# Side-chain swaps in a minibinder against a DUF2493 protein

The target was a bacterial DUF2493 domain-containing protein: MKLAVIGSKEFQDFRLLAIEIEKENNVTKIISGAALGTDSLARRYAIQNNIPLLEFPPDYAKYGTQAKHVRDNQIVNHCDKVLAFWDGVCEGTKYTMDYAHQQKVPVRIVWVGKPRTGNKM

The starting design was a 72-residue minibinder: QLVSASIIRRMLYTYRYMLEILGDPASARRFLRAFKEYVRTGEFIMPGPDDDEDYSEDDAADDVAELAALAA

Co-folded model of the target and the binder:
């Protein structure tokens, strides 16, 4: 099963990402957007676990202001399922989930919008 | 301290997205139960798929109304 891993560029919780990917059955390829945050963590997970990785960077020279949307469409078009680390507000993540739903690709959301529990400083 | 109104609105929006856009009521109900406990205790823990109690659609509607009132 080809798994797209998406989420905000501010998401930094590798342990949570790994736990949630491991809940998915028979992941044979990870698909991501080559950005910071969630995409970087997905790359790290794929390397550590020897899972093939396919990354789609935005092509601004070819698509201009639509480069991120075209890249997100490419992610969805190359996967069997989307795993989204979403805070309820990230518009880029929402766009990709909306497109996946339109394309009949299953979406599972991991909510990451809660305050950090370690805010004792 | 209790969860802020802003966070509650984001969680309600996420619940509605799961239920209405993705059409996944089982996942939406599990999220809503975790969301209610998070507002009550400050700890967000997703229940497992096997942890369904007698949690009806009427229970979910009541919880949404209560949470929306907290976010008003």
């Amino acid at each position: 099963m080809k798994l797209a891993v998406i989420g905000s560029k501010e998401f930094q919780d590798f342990r949570l990402l790994a736990i949630e990917i491991e809940k998915e059955n028979n992941v044979t390829k990870i698909i991501s957007g080559a950005a910071l945050g969630t995409d970087s963590l997905a790359r790290r997970y794929a390397i550590q676990n020897n899972i093939p990785l396919l990354e789609f960077p935005p092509d601004y020279a070819k698509y201009g202001t639509q480069a991120k949307h075209v890249r997100d469409n490419q992610i969805v078009n190359h996967c069997d399922k989307v795993l989204a680390f979403w805070d309820g507000v990230c518009e880029g993540t929402k766009y990709t989930m909306d497109y996946a739903h339109q394309q009949k690709v299953p979406v599972r959301i991991v909510w990451v919008g809660k305050p950090r529990t370690g805010n004792k400083m | 301290q209790l969860v802020s109104a802003s966070i509650i609105r984001r969680m309600l929006y996420t619940y509605r997205y799961m239920l209405e856009i993705l059409g996944d009521p089982a996942s939406a109900r599990r999220f809503l139960r975790a969301f209610k406990e998070y507002v009550r205790t400050g700890e967000f823990i997703m229940p497992g798929p096997d942890d369904d109690e007698d949690y009806s659609e009427d229970d979910a509607a009541d919880d949404v109304a209560e949470l929306a009132a907290l976010a008003a």

The site comprised a target strand running from V107 to W111, the nearby W86 and V89, a helical face bearing K94, M97, D98 and H101, the loop around K114, and the helical residues L16, E20 and K23. At the start, the binder's first helix lay across target W86, I109 and W111, with support from its second helix and a loop.

All structures and outcomes here are computational predictions, and none comes from an assay. Each variant was made from the template, meaning the best design up to that point, and every swap was in the binder.

Variant 1. With R10Q and M11L, the predicted result was a large loss of binding. In the template's first helix, R10 rested against target V89 and M11 against target W111. The variant could not be placed reliably on the target, so neither swap could be singled out, and both were dropped.

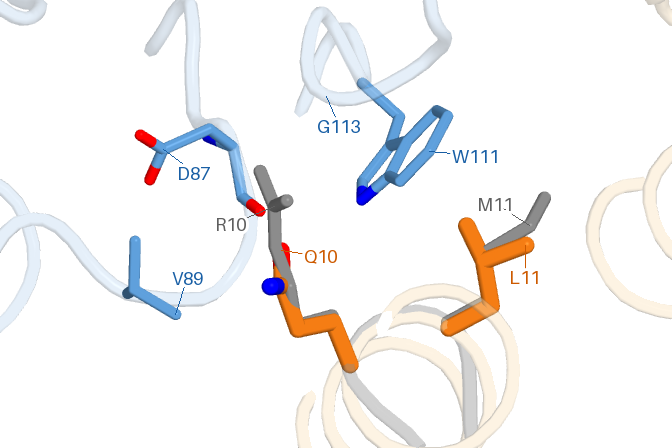
R10Q and M11L overlaid on the template's pose near target V89 and W111, with old side chains gray, new ones orange and target residues blue. The close-ups each come from a single predicted structure, whose polar contacts are dashed; the text counts only contacts that most of the models share.

Variant 2. Modelled binding with I45E improved. Neither residue at this loop position touched the target consistently, but binder I7 and Y38 both gained contact with target W111. Replacing a hydrophobic side chain with a charged one may have suited the loop and helped indirectly. I45E entered the template.

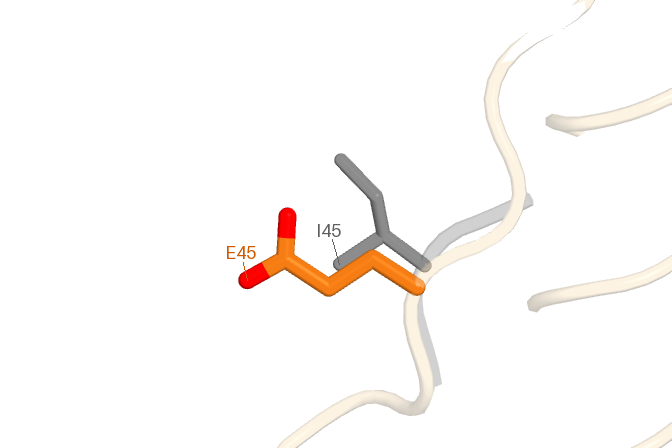
I45E, with no target residue near enough to be drawn.

Variant 3. The Y17W variant was predicted to bind far more loosely than the template. This first-helix tyrosine had nestled among target W86, K94, M97 and I109, hydrogen-bonding to both the backbone and side chain of D98. Tryptophan is bulkier and lacks the hydroxyl, which may explain why no dependable complex emerged. Y17 stayed.

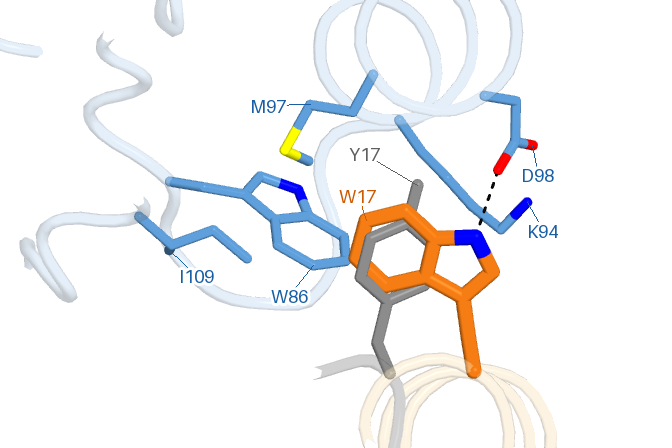
Y17W among target W86, K94, M97, D98 and I109.

Variant 4. M46F probably left the binder holding about as tightly as before, by the prediction. The loop methionine had made no lasting contact, whereas phenylalanine reached target L16, V110 and W111. The added hydrophobic contact brought no clear benefit, and the template was unchanged.

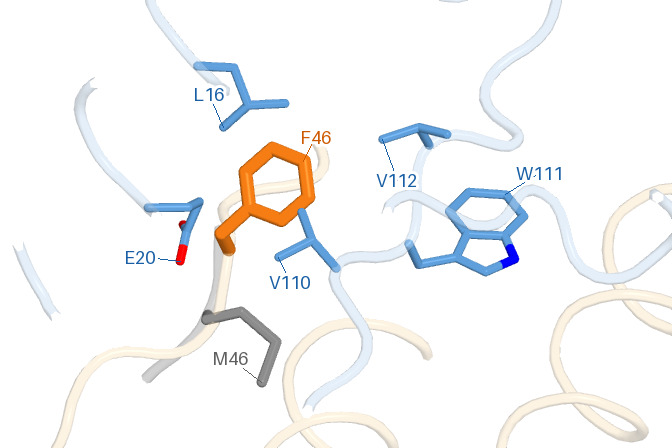
M46F beside target L16, V110 and W111.

Variant 5. When the binder took on M11I and Y38V, the computed result was a steep loss of binding. Both original residues touched target W111, and Y38, in the second helix, also met target K114. No reliable pose remained. Both replacements branch close to the backbone, which may have cost reach or helix stability. Neither was kept.

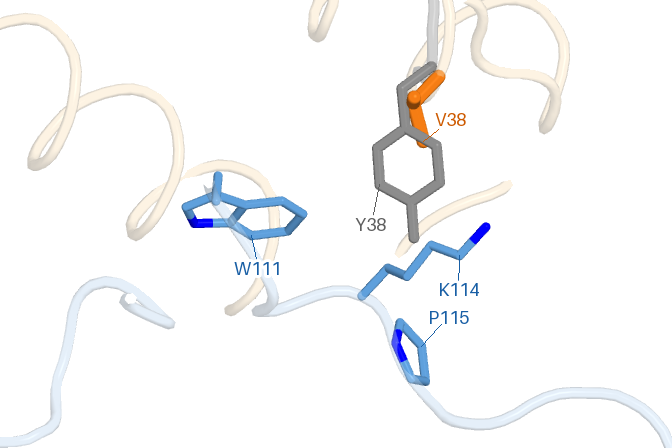
Y38V overlaid on the template's pose near target W111, K114 and P115.

Variant 6. Predicted binding with I7L and L22M, both in the first helix, worsened sharply. Position 7 still met target W111 and P115, while position 22 kept target H101 and V107 but lost I109. Binder Y38 also slipped off target W111. These conservative swaps may together have loosened the fit along the strand, and they were discarded.

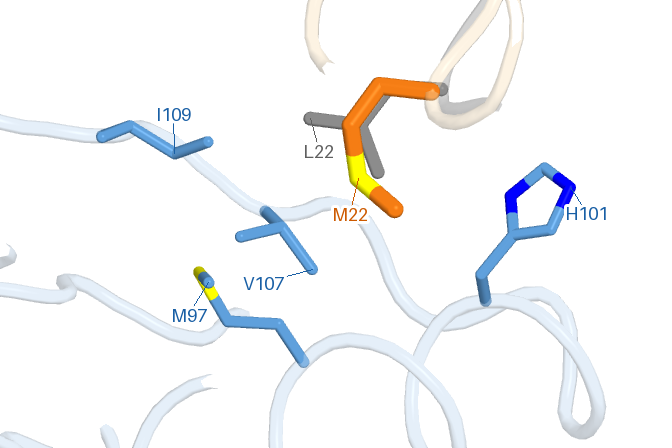
L22M near target H101, V107 and I109.

Variant 7. The variant carrying Y13A and F44R was expected to be much looser than the template, and its position on the target was uncertain. Y13 in the first helix had lain against target W86, and F44 in the loop against target W111. Losing either aromatic contact could have been responsible. The template stood.

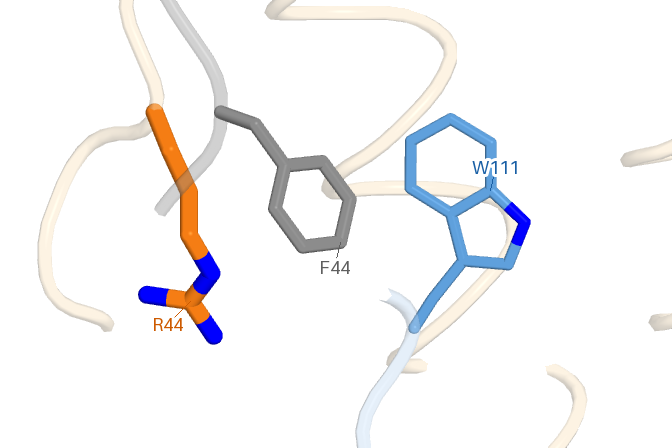
F44R overlaid on the template's pose beside target W111.

Variant 8. In the model, I21V and S27Q left the binder holding the target far more tightly. Position 21 kept its backbone hydrogen bond to target H101. In the second helix, S27 had lacked a stable partner, but Q27 hydrogen-bonded to the backbone of target V107 and I109 and lay against R108. Binder T14 also gained a hydrogen bond to target W111, and binder M46 reached target E20 and V110. Glutamine's length and amide plausibly suited the strand's edge, although this variant did not separate the swaps. Both were carried forward.

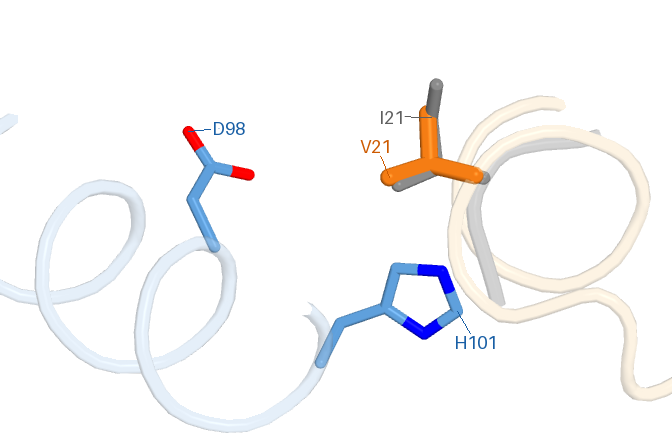
I21V near target D98 and H101.

Variant 9. With R40K, the predicted result was essentially no change in binding. This second-helix position had no persistent target contact before or after, and the swap preserved its positive charge. The template retained arginine.

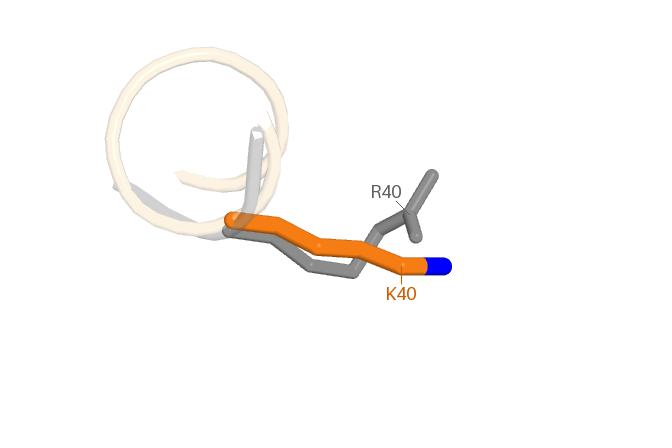
R40K, with no target residue within drawing range.

Variant 10. Computed binding with M11G and M46F held roughly level. Glycine only grazed target W111, while position 46 gained target L16, kept V110 and gave up E20 and W111. Binder F35 now met target W111, and the backbone of binder P47 hydrogen-bonded to target K23. Gains may have offset losses, and the pair was not adopted.

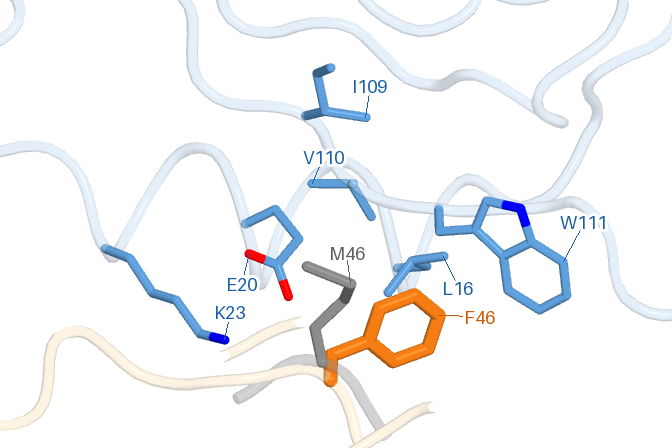
M46F near target L16, E20, K23, V110 and W111.

Variant 11. The variant with M46F and G48D was predicted to bind more tightly than the template. F46 again lay against target L16 and V110, while position 48 stayed without a regular partner. In the same loop, P47 made its backbone hydrogen bond to target K23, and P49 met target K23 and R108, although binder T14 lost its hydrogen bond to target W111. The loop may have seated better, but M46F alone had been neutral on an earlier template and G48D was not tried alone. Both joined the template.

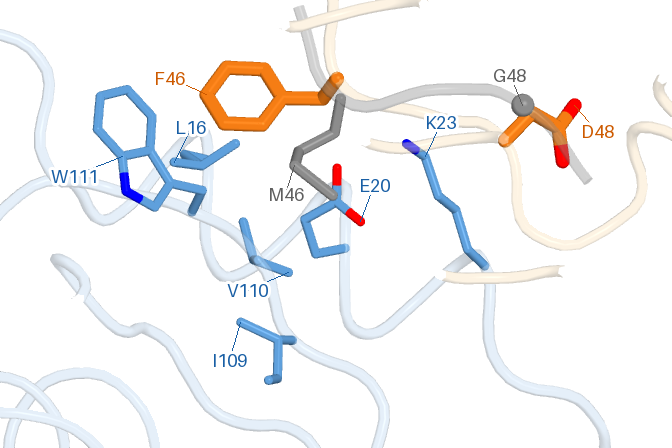
M46F and G48D with target L16, K23 and V110.

Variant 12. T14W and Y17P probably left the binder holding far less tightly, with no trustworthy complex predicted. T14 had fitted between target W86 and W111, where tryptophan may have been too large. Proline removed the tyrosine that bonded to target D98, and it also tends to break helices. Either could have sufficed, and both were rejected.

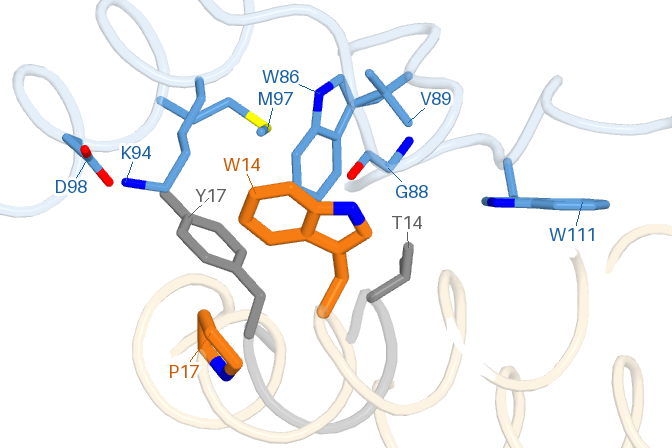
T14W and Y17P overlaid on the template's pose near target W86, D98 and W111.

Variant 13. When the binder took on Q27M, the modelled result was a large loss of binding, with no well-defined pose. Methionine is about as long as glutamine but cannot reproduce its hydrogen bonds to the backbone of target V107 and I109. This single swap suggested that the amide mattered, beyond reach alone. Q27 stayed.

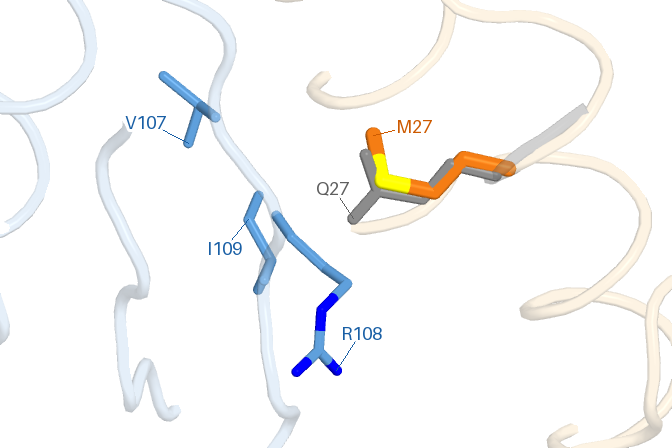
Q27M overlaid on the template's pose along target V107, R108 and I109.

Variant 14. Predicted binding with F46Y stayed about the same. Tyrosine kept the ring's contacts with target L16 and V110, although binder F44 lost touch with target W111. The patch apparently accepted either ring, and the template kept phenylalanine.

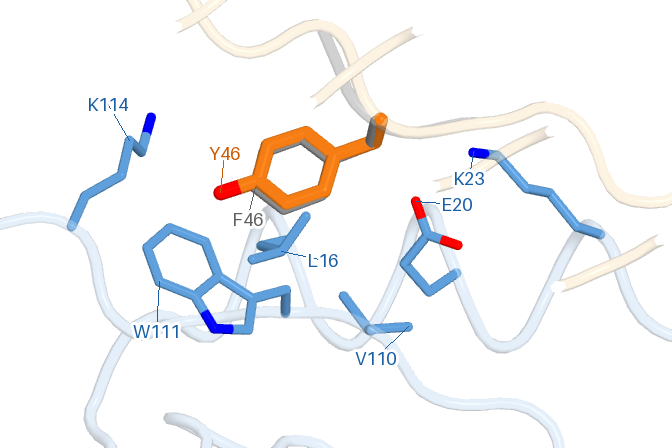
F46Y near target L16, V110 and W111.

Variant 15. The variant bearing M18I and F46I was computed to be far looser than the template. Position 18 in the first helix still touched target I109, but I46 no longer engaged target L16 or V110. Binder P47 and P49 let go of target K23, and binder Y38 left target W111. This hinted at an unseated loop, without clearing M18I. Neither swap was retained.

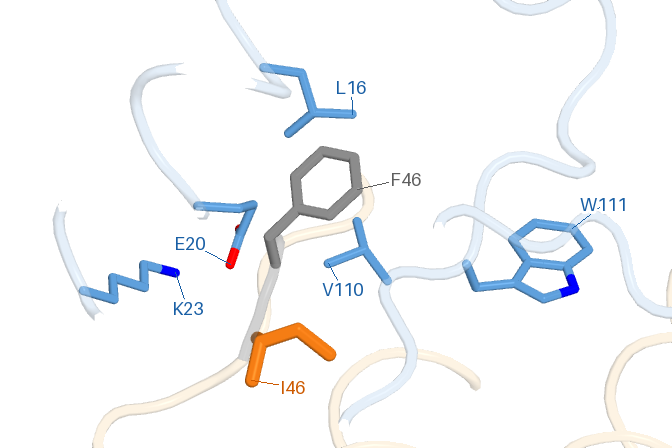
F46I near target L16, K23 and V110.

Variant 16. By the prediction, R10Y left the binder holding the target much less tightly. Arginine had leaned on target V89, and with tyrosine no convincing placement was found. Charge or flexibility may have mattered, but the contact alone did not explain so large a loss. R10 remained.

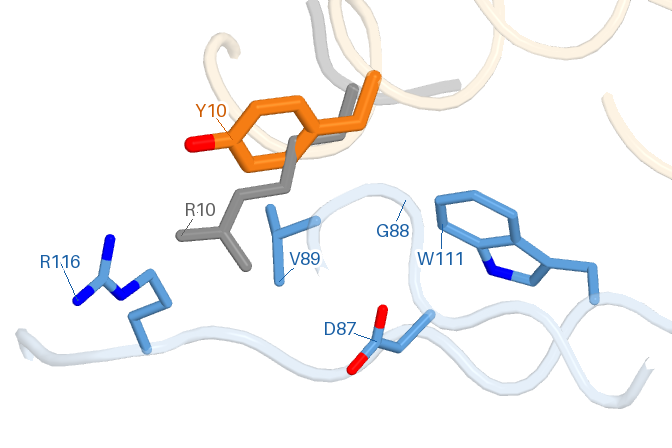
R10Y near target D87, G88 and V89.

Variant 17. With M11E and L22D, the expected result was a severe loss of binding, and the pose was unresolved. M11 had covered target W111, and L22 had fitted against target H101, V107 and I109. Burying carboxylates on such largely nonpolar surfaces is costly, a plausible cause at either position. Both swaps were dropped.

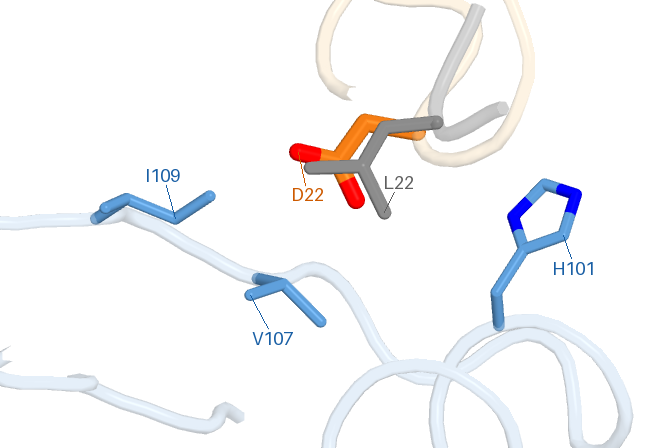
L22D overlaid on the template's pose near target H101, V107 and I109.

Variant 18. Modelled binding with I7F and M11A worsened greatly. F7 kept target W111 and P115 and added G113 and K114, but A11 scarcely reached target W111, and binder Y38 lost it. Since glycine at position 11 had been tolerated alongside M46F, a short side chain there was an incomplete explanation, and the new ring may have disturbed Y38. The template was unchanged.

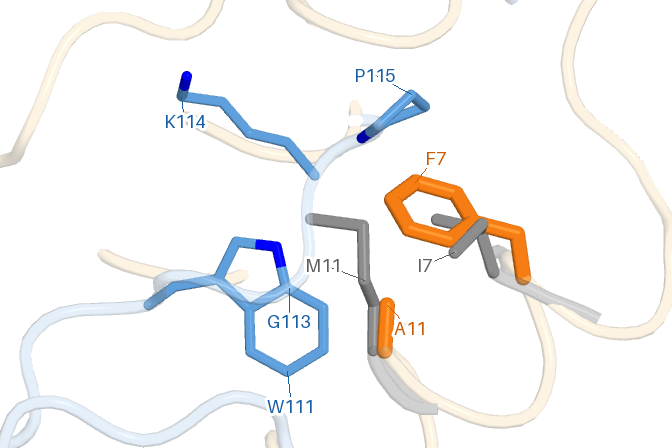
I7F and M11A beside target W111, G113, K114 and P115.

Variant 19. The variant with Y17L and V21T was predicted to bind far more loosely than the template and could not be positioned with confidence. Leucine lacked the ring and hydroxyl that Y17 had presented to target W86 and D98. Position 21 had bonded to target H101 through its backbone, as threonine also could, so Y17L was the likelier, though unproven, cause. Neither was kept.

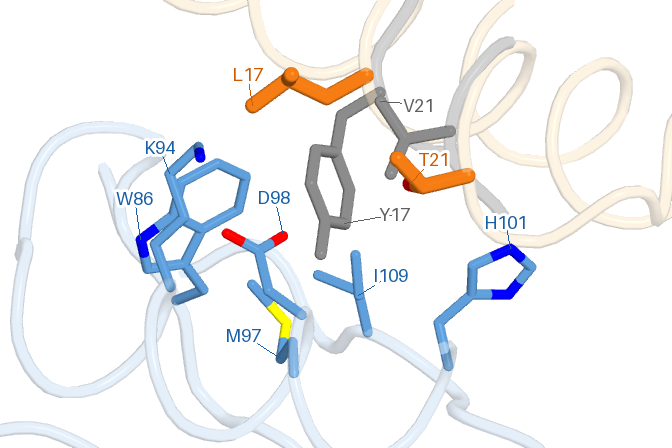
Y17L and V21T overlaid on the template's pose near target W86, D98 and H101.

The best design was variant 11, which carried I21V, S27Q, I45E, M46F and G48D. It had a confidently modelled interface and was predicted to bind far better than the start.

Its sequence was: QLVSASIIRRMLYTYRYMLEVLGDPAQARRFLRAFKEYVRTGEFEFPDPDDDEDYSEDDAADDVAELAALAA

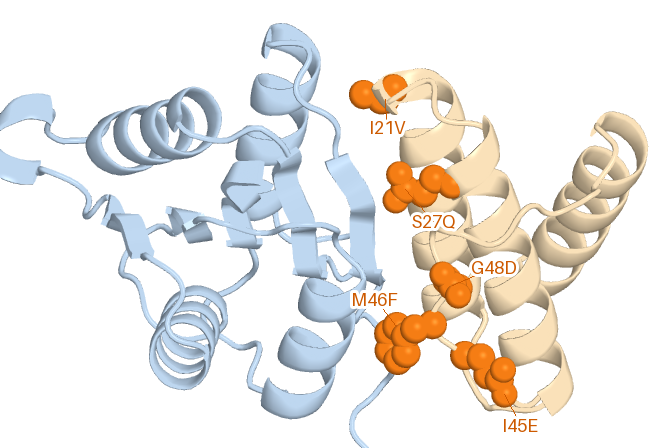
The final complex, with the target pale blue, the binder pale orange and side chains that differ from the start as orange spheres.

For this target, the predictions favored a binder with tyrosine at position 17, its ring against target W86, M97 and I109 and its hydroxyl available to D98, and glutamine at 27, hydrogen-bonding to the strand backbone. Arginine was preferred to tyrosine at 10. Around target W111 they favored close, largely nonpolar contact from binder I7, M11, T14, F31, Y38 and F44, with binder Y13 on target W86 and binder M18 and L22 on target I109. In the loop, either phenylalanine or tyrosine at 46 suited target L16 and V110, while acidic residues at 45 and 48 accompanied gains without steady contacts of their own.

The predictions disfavored removing the hydrogen-bonding groups at binder positions 17 and 27. On the weaker evidence of paired swaps, they also argued against acids at 11 and 22, extra bulk at 7 and 14, loss of the rings at 13, 38, 44 and 46, and changes that drew binder Y38 away from target W111.